User: How can a minibinder hold a site that mixes acidic side chains with an arginine and exposed hydrophobic loop residues? The target is a P-II family nitrogen regulator from a Gammaproteobacteria bacterium.

Target sequence: MADKENIMVFCKITAIIRPEKLEAVEDVLKQKKVRGMTVSKVKGFGEYANFYTSDWLCTHVRVEVFAEAERGEEYAAAIMQAAYTGVEGDGIVAVSPVQSVYHVRLQKKCDRQPC

Starting binder: SLEAEYRRLRKELNDRKYAEIKAAMDEARAAGASEAELRRIYRRLFKEYYAELKALDKKYGMSYLSDYV

A model of the two together, with the target as the first chain:
């Protein structure tokens, strides 16, 4: 058990999902009032994706959200459900601890909410 | 608007094609299809799906990938 002084306040949710599910994920995260998210195009490989292109990588989108640590599992579940098709290649959602978040404009360390 | 109609049709196409692909893969798996057979079905169905997406893009002068980043 980690001691109280080492409890992580923040987490990062990283989702690799199908491009055509991005809108559904955006909608659910907006409903949950997520403070911010970033989206980028990515290429990777996984279940079956390599078999219909000459490239061993396929195009997905990566969604990243910084959040309070206690909300990480809730957000991951919401993204997983919103991005679901049931077909191989749906992607993954990961929750990782974040040691610190800093606000660039305010020039200070965030203490309760990451943005 | 033309863009709104395109987005509606694209969503309908995406939802339908993923349901069709899932059903076909589930049926093949239940019938005992090998991994090689599953990969062959997957490849064929996704090739067909992306061909339909490109046709929709061409019809409306749009690009589905430009909407995602």
């Amino acid at each position: 058990m980690a001691d109280k002084e080492n409890i992580m306040v923040f987490c990062k949710i990283t989702a690799i999902i199908r491009p055509e599910k991005l809108e559904a994920v955006e909608d659910v995260l907006k409903q949950k009032k997520v403070r911010g998210m970033t989206v980028s195009k990515v290429k990777g490989f996984g279940e079956y994706a390599n078999f219909y292109t000459s490239d061993w990588l396929c195009t997905h989108v990566r969604v990243e959200v910084f959040a309070e640590a206690e909300r990480g599992e809730e957000y991951a579940a919401a993204i997983m459900q919103a991005a679901y098709t049931g077909v191989e290649g749906d992607g993954i959602v990961a929750v990782s601890p974040v040691q610190s978040v800093y606000h660039v404009r305010l020039q200070k360390k965030c203490d309760r909410q990451p943005c | 608007s033309l863009e709104a109609e395109y987005r509606r049709l694209r969503k309908e196409l995406n939802d339908r094609k993923y349901a069709e692909i899932k059903a076909a893969m589930d049926e093949a798996r239940a019938a005992g299809a090998s991994e090689a057979e599953l990969r062959r079905i997957y490849r064929r169905l996704f090739k067909e799906y992306y061909a339909e997406l490109k046709a929709l893009d061409k019809k409306y002068g749009m690009s589905y990938l430009s909407d995602y980043v």

Reply: Burying charged groups costs them their water, so a binder must offer polar partners while covering the greasy patches. All structures and binding outcomes here are computed, not measured.

User: Every change is in the binder. What does Y6W do in helix 1, where Y6 has no steady target contact?

Reply: It is predicted to improve binding and becomes the working design. W6 makes no steady contact either, so the cause is unclear, though binder K22 now meets target V87.

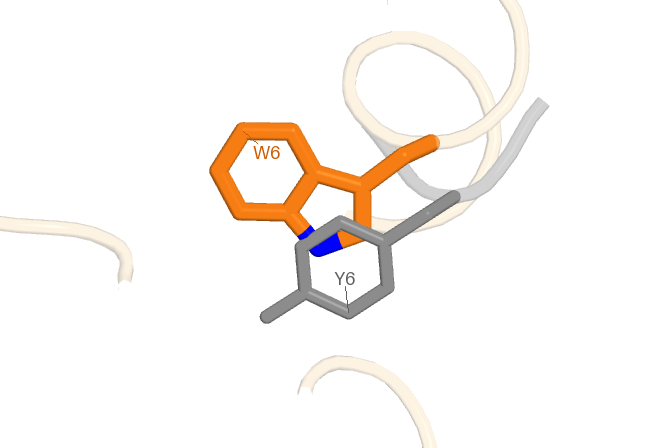
Y6W, with no target residue close enough to draw; close-ups show old side chains gray, new ones orange and target residues blue. Dashes in these pictures mark polar contacts in a single prediction; the description keeps to bonds found in a majority of the models.

User: What about R39Y and L53V in helix 2? R39 has no steady contact, and L53 grazes target E20.

Reply: This design scores far below the working one, with no reliable placement on the target. Such sparse contacts don't explain the drop.

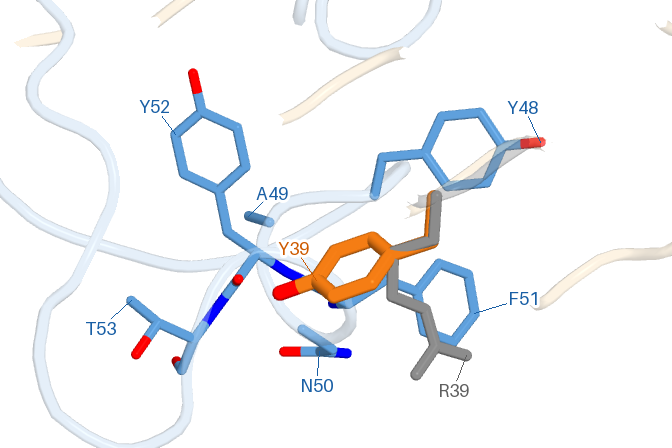
R39Y overlaid on the earlier pose, near target F51 and Y52.

User: And Y18H with R29K in helix 1? Y18 hydrogen-bonds to target E20 and lies against target R18, T85 and V87. R29 forms a salt bridge with target E88.

Reply: Predicted affinity increases, and both changes stay. H18 keeps the E20 hydrogen bond and K29 the salt bridge. The pose shifts, bringing binder Y42 and F46 to target R18. The smaller histidine may make room, but neither change is isolated.

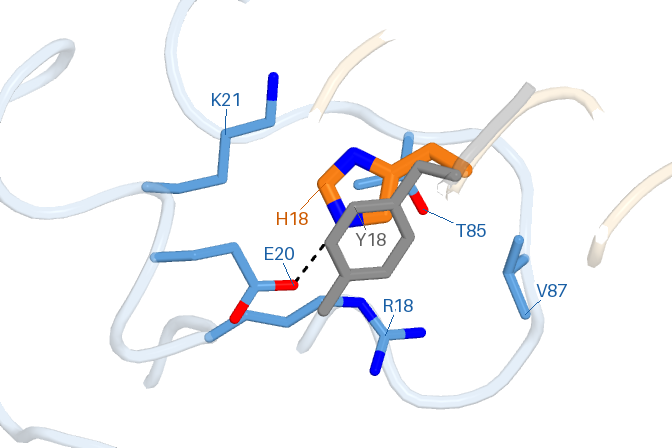
Y18H with target R18, E20, T85 and V87.

User: How do R43Y and L65M fare? R43 in helix 2 brushes target N50, and L65 in the tail loop rests on target P19.

Reply: They are predicted to impair binding severely, leaving the pose uncertain. Leucine may fit the proline better than flexible methionine, or the tyrosine may be responsible.

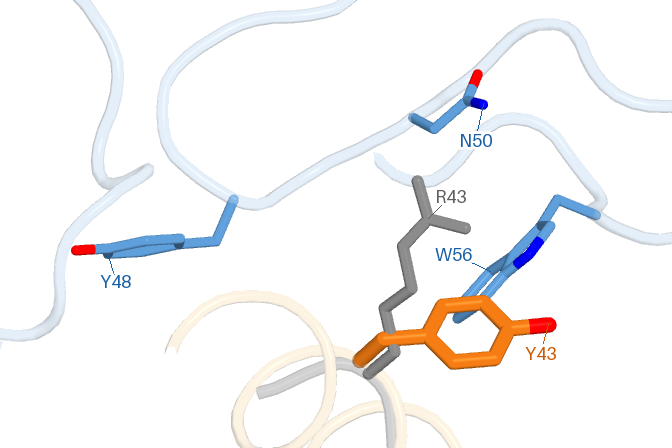
R43Y overlaid on the earlier pose, near target Y48, N50 and W56.

User: What about Y49L and M62K? Y49 in helix 2 leans on target E20, while M62 in the tail has no steady contact.

Reply: The pair is predicted to bind better and joins the working design. L49 still touches E20, and K62 has no steady partner. The benefit may be indirect: binder W6 gains target E23, binder R7 gains target D27, and binder R10 trades its E23 salt bridge for a hydrogen bond to E20's backbone.

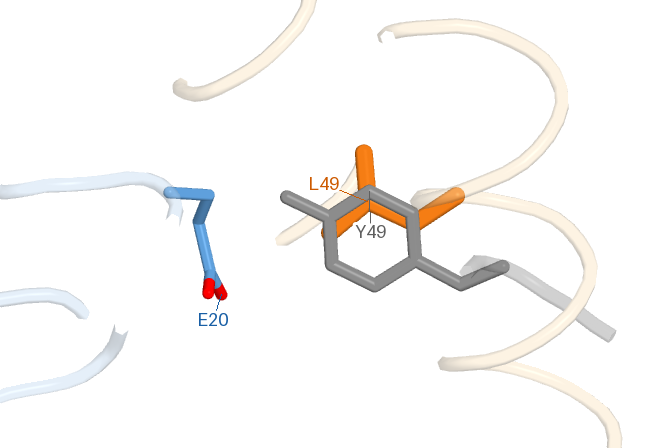
Y49L beside target E20.

User: And K22E with E35K? K22 in helix 1 sits against target G86, and E35 in helix 2 has no steady contact.

Reply: Predicted affinity decreases sharply, and no dependable pose emerges. A glutamate near the loop carrying target E88 could be repelled, though either charge reversal might be the cause.

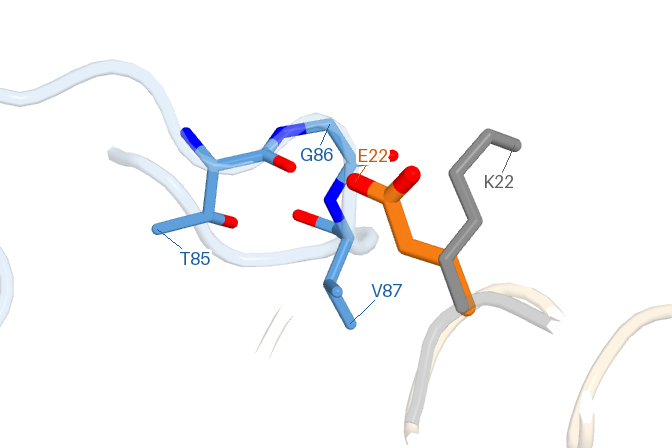
K22E overlaid on the earlier pose, near target T85, G86 and V87.

User: What happens with R7Y and L38H? R7 in helix 1 forms salt bridges with target E23 and D27, and L38 in helix 2 skims target Y52.

Reply: The design is predicted to bind far worse, without a convincing placement. Tyrosine cannot balance those acids as arginine does, which probably matters, although L38H may contribute.

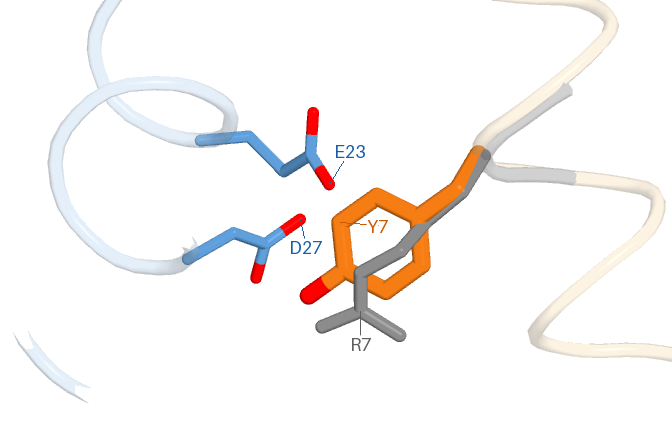
R7Y overlaid on the earlier pose, near target E23 and D27.

User: What about F46I and Y50F in helix 2? F46 covers target R18 and V87, and Y50 hydrogen-bonds to target E20.

Reply: Together they score far below the working design. The pose moves, and both new residues lie against target E20 and Y52. Removing the ring from R18 and the hydroxyl from E20 plausibly leaves those charges less well accommodated.

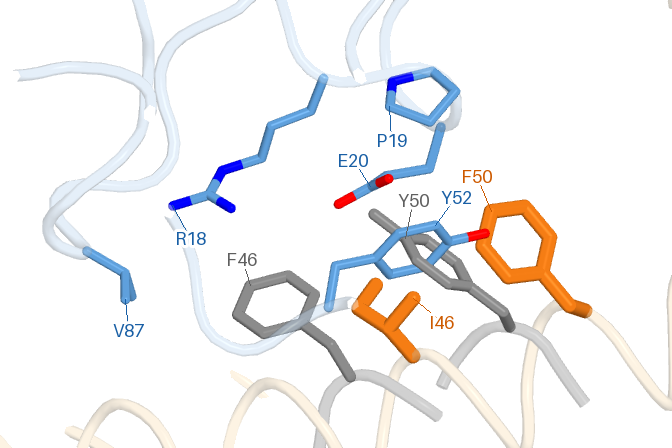
Y50F and F46I with target R18, E20, Y52 and V87.

User: And D67E in the tail, where D67 makes a backbone hydrogen bond with target K41?

Reply: Predicted affinity is essentially unchanged, so D67 stays. E67 makes the same bond, as expected when the backbone provides it.

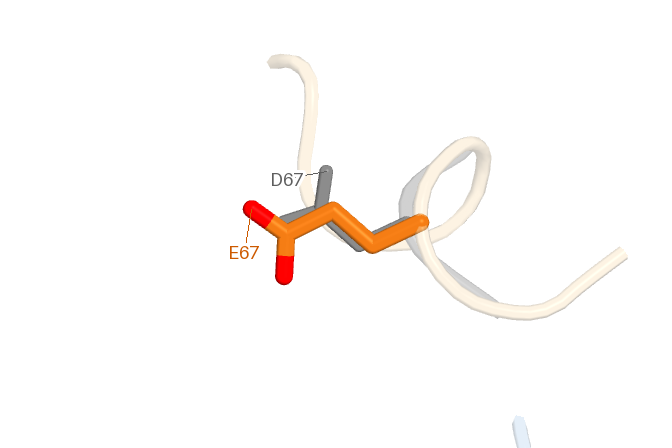
D67E, with no target residue close enough to draw.

User: What if W6Y and K29R restore the starting residues? W6 rests on target E23, and K29 pairs with target E88.

Reply: That is predicted to impair binding. R29 keeps the salt bridge, but Y6 hardly reaches E23. Tryptophan's broader ring may be the difference, consistent with the earlier Y6W result.

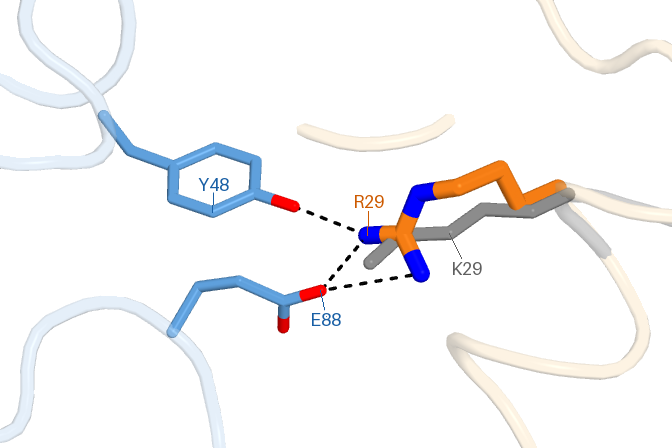
K29R with target Y48 and E88.

User: How about N14L, F46Y and S66T? N14 in helix 1 hydrogen-bonds to target E20's backbone, F46 lies on target R18 and V87, and S66 in the tail has no steady contact.

Reply: This design scores above the working one and replaces it. Y46 hydrogen-bonds to both R18 and E20, L14 packs against E20 without the backbone bond, and T66 stays uninvolved. A hydroxyl that can donate and accept suits those opposite charges, but the three changes share the credit.

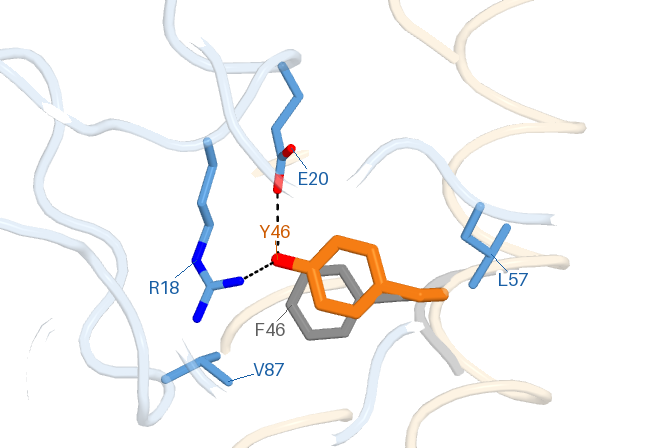
F46Y with target R18, E20, L57 and V87.

User: And E35I with L38K? E35 now touches target F51, and L38 touches target Y52.

Reply: The design scores about level, and neither change is kept. I35 loses its contact and K38 only grazes Y52, suggesting that these contacts contribute little.

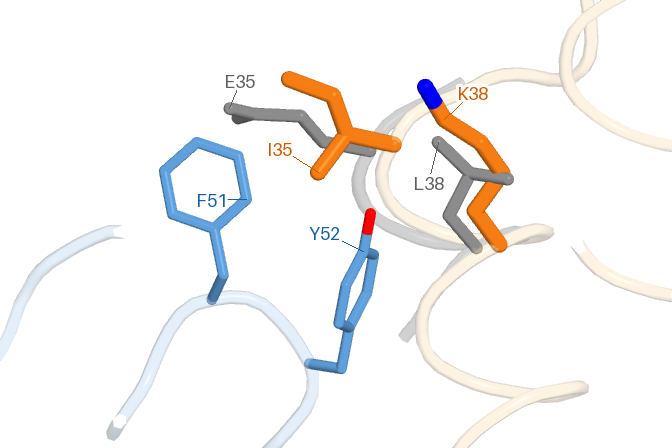
L38K and E35I near target F51 and Y52.

User: What about R7P, Y46F and D67E? R7 pairs with target E23 and D27, Y46 bonds to target R18 and E20, and D67 now just brushes target K41.

Reply: The trio is predicted to bind worse. P7 loses the salt bridges and F46 the hydrogen bonds, while E67 makes the backbone bond to K41. Either loss could matter, and proline may also disturb helix 1.

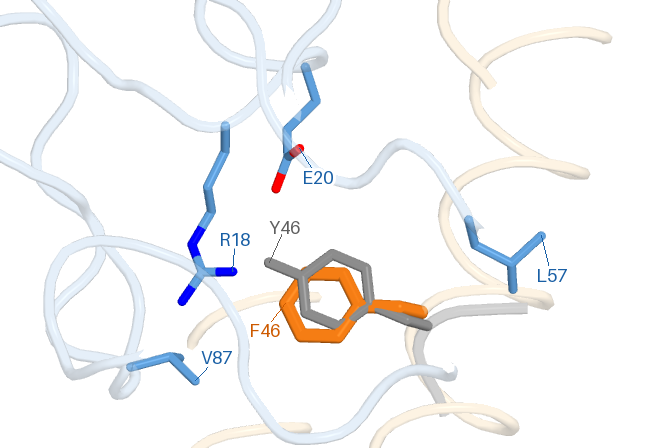
Y46F with target R18, E20, L57 and V87.

User: What does R10Y do alone? R10 in helix 1 bonds to target E20's backbone and forms a salt bridge with target E23.

Reply: Predicted affinity decreases steeply. Y10 scarcely touches E20, and binder E3 ends up near the like-charged E23. This acidic patch apparently needs arginine's charge and hydrogen-bond donors.

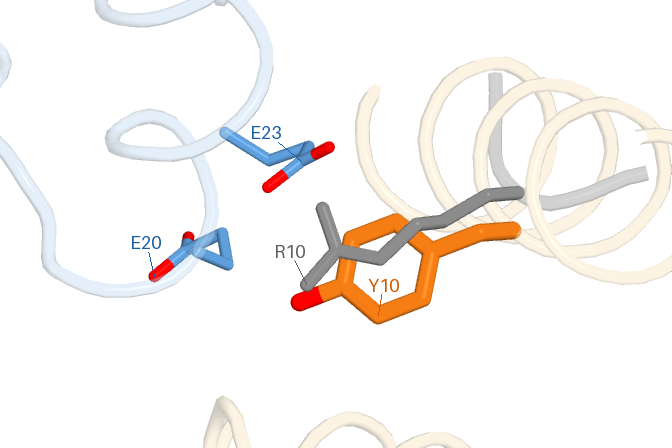
R10Y beside target E20 and E23.

User: And L14V, where L14 packs against target E20?

Reply: It is predicted to bind much worse. V14 still touches E20, but the pose shifts, and binder W6 and R10 lose their respective holds on target E23 and E20's backbone. Valine, shorter and branched near the backbone, may fit poorly and is less suited to a helix.

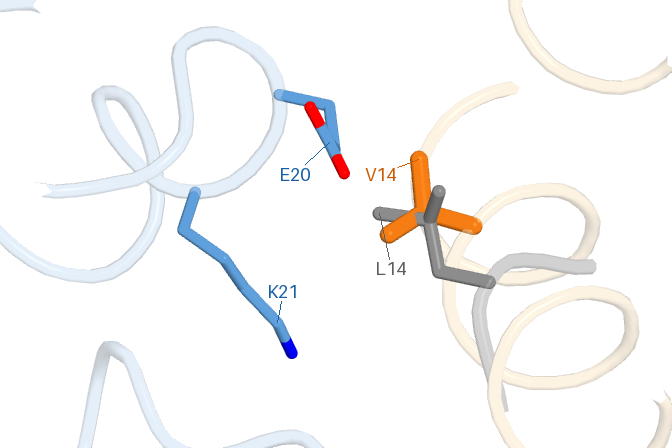
L14V beside target E20 and K21.

User: What about H18W and Y46E? H18 bonds to target E20 and touches target T85 and V87, while Y46 links target R18 and E20.

Reply: They score far below the working design. W18 keeps histidine's contacts and adds R18, but E46 barely reaches R18, and binder I21 loses V87. Placing an acid near E20 is a likely cost, though tryptophan's bulk could be another.

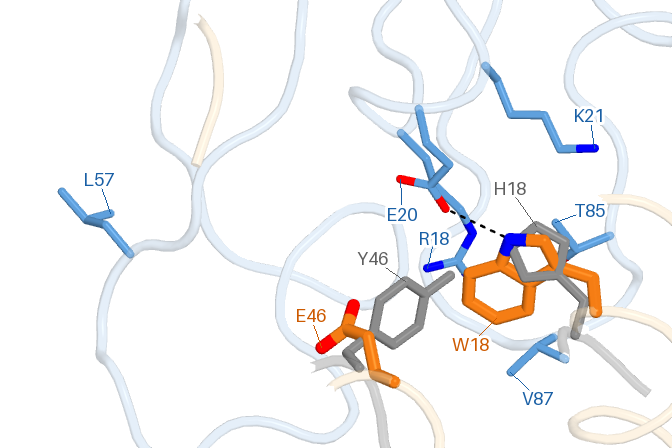
H18W and Y46E with target R18, E20, T85 and V87.

User: And Y42F with Y46F? Y42 in helix 2 hydrogen-bonds to target R18 and lies on target Y52 and T53. Y46 bonds to target R18 and E20.

Reply: Predicted affinity decreases greatly. F42 settles against target A49, Y52 and V87, and F46 against R18 and V87, without hydrogen bonds. Only the hydroxyls are removed, so they appear important, at least jointly.

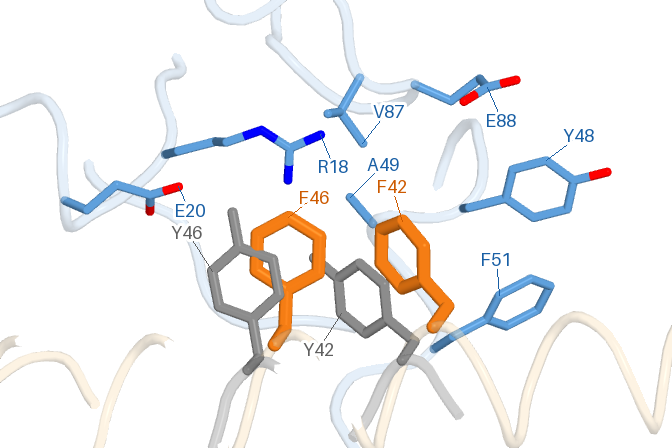
Y42F and Y46F with target R18, E20 and V87.

User: Which design comes out best, and what does this target want?

Reply: The best carries Y6W, N14L, Y18H, R29K, F46Y, Y49L, M62K and S66T. It is predicted to bind far better than the start, with a confidently modelled interface.

Final binder: SLEAEWRRLRKELLDRKHAEIKAAMDEAKAAGASEAELRRIYRRLYKELYAELKALDKKYGKSYLTDYV

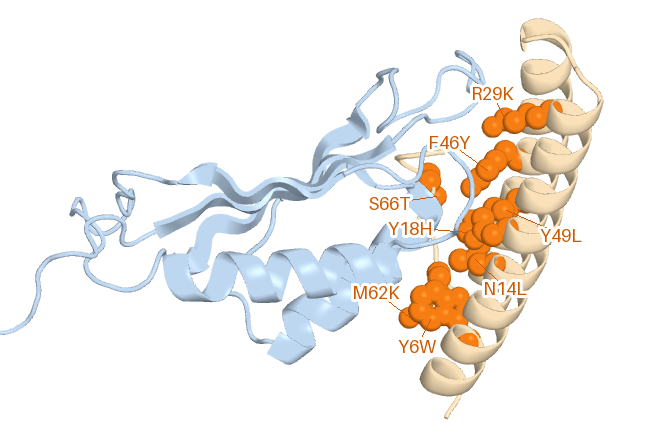
The final complex, with the target pale blue, the binder pale orange and side chains differing from the start as orange spheres.

The predictions favor surrounding target R18 and E20 with hydrogen-bonding rings, namely tyrosines at binder 42, 46 and 50 and histidine at 18, alongside leucine at 14. At target E23 and D27, they favor arginines at binder 7 and 10, with tryptophan at 6. Lysine or arginine at binder 29 pairs with target E88. Binder I21 covers target V87, and the tail's Y64, L65, Y68 and V69 cover the patch around target P19 and L22, though their individual worth is unknown.

The predictions disfavor tyrosine at binder 10, valine at 14 and stripping the central tyrosines of their hydroxyls. Acids at binder 22 or 46 also look risky, although that evidence comes only from paired changes.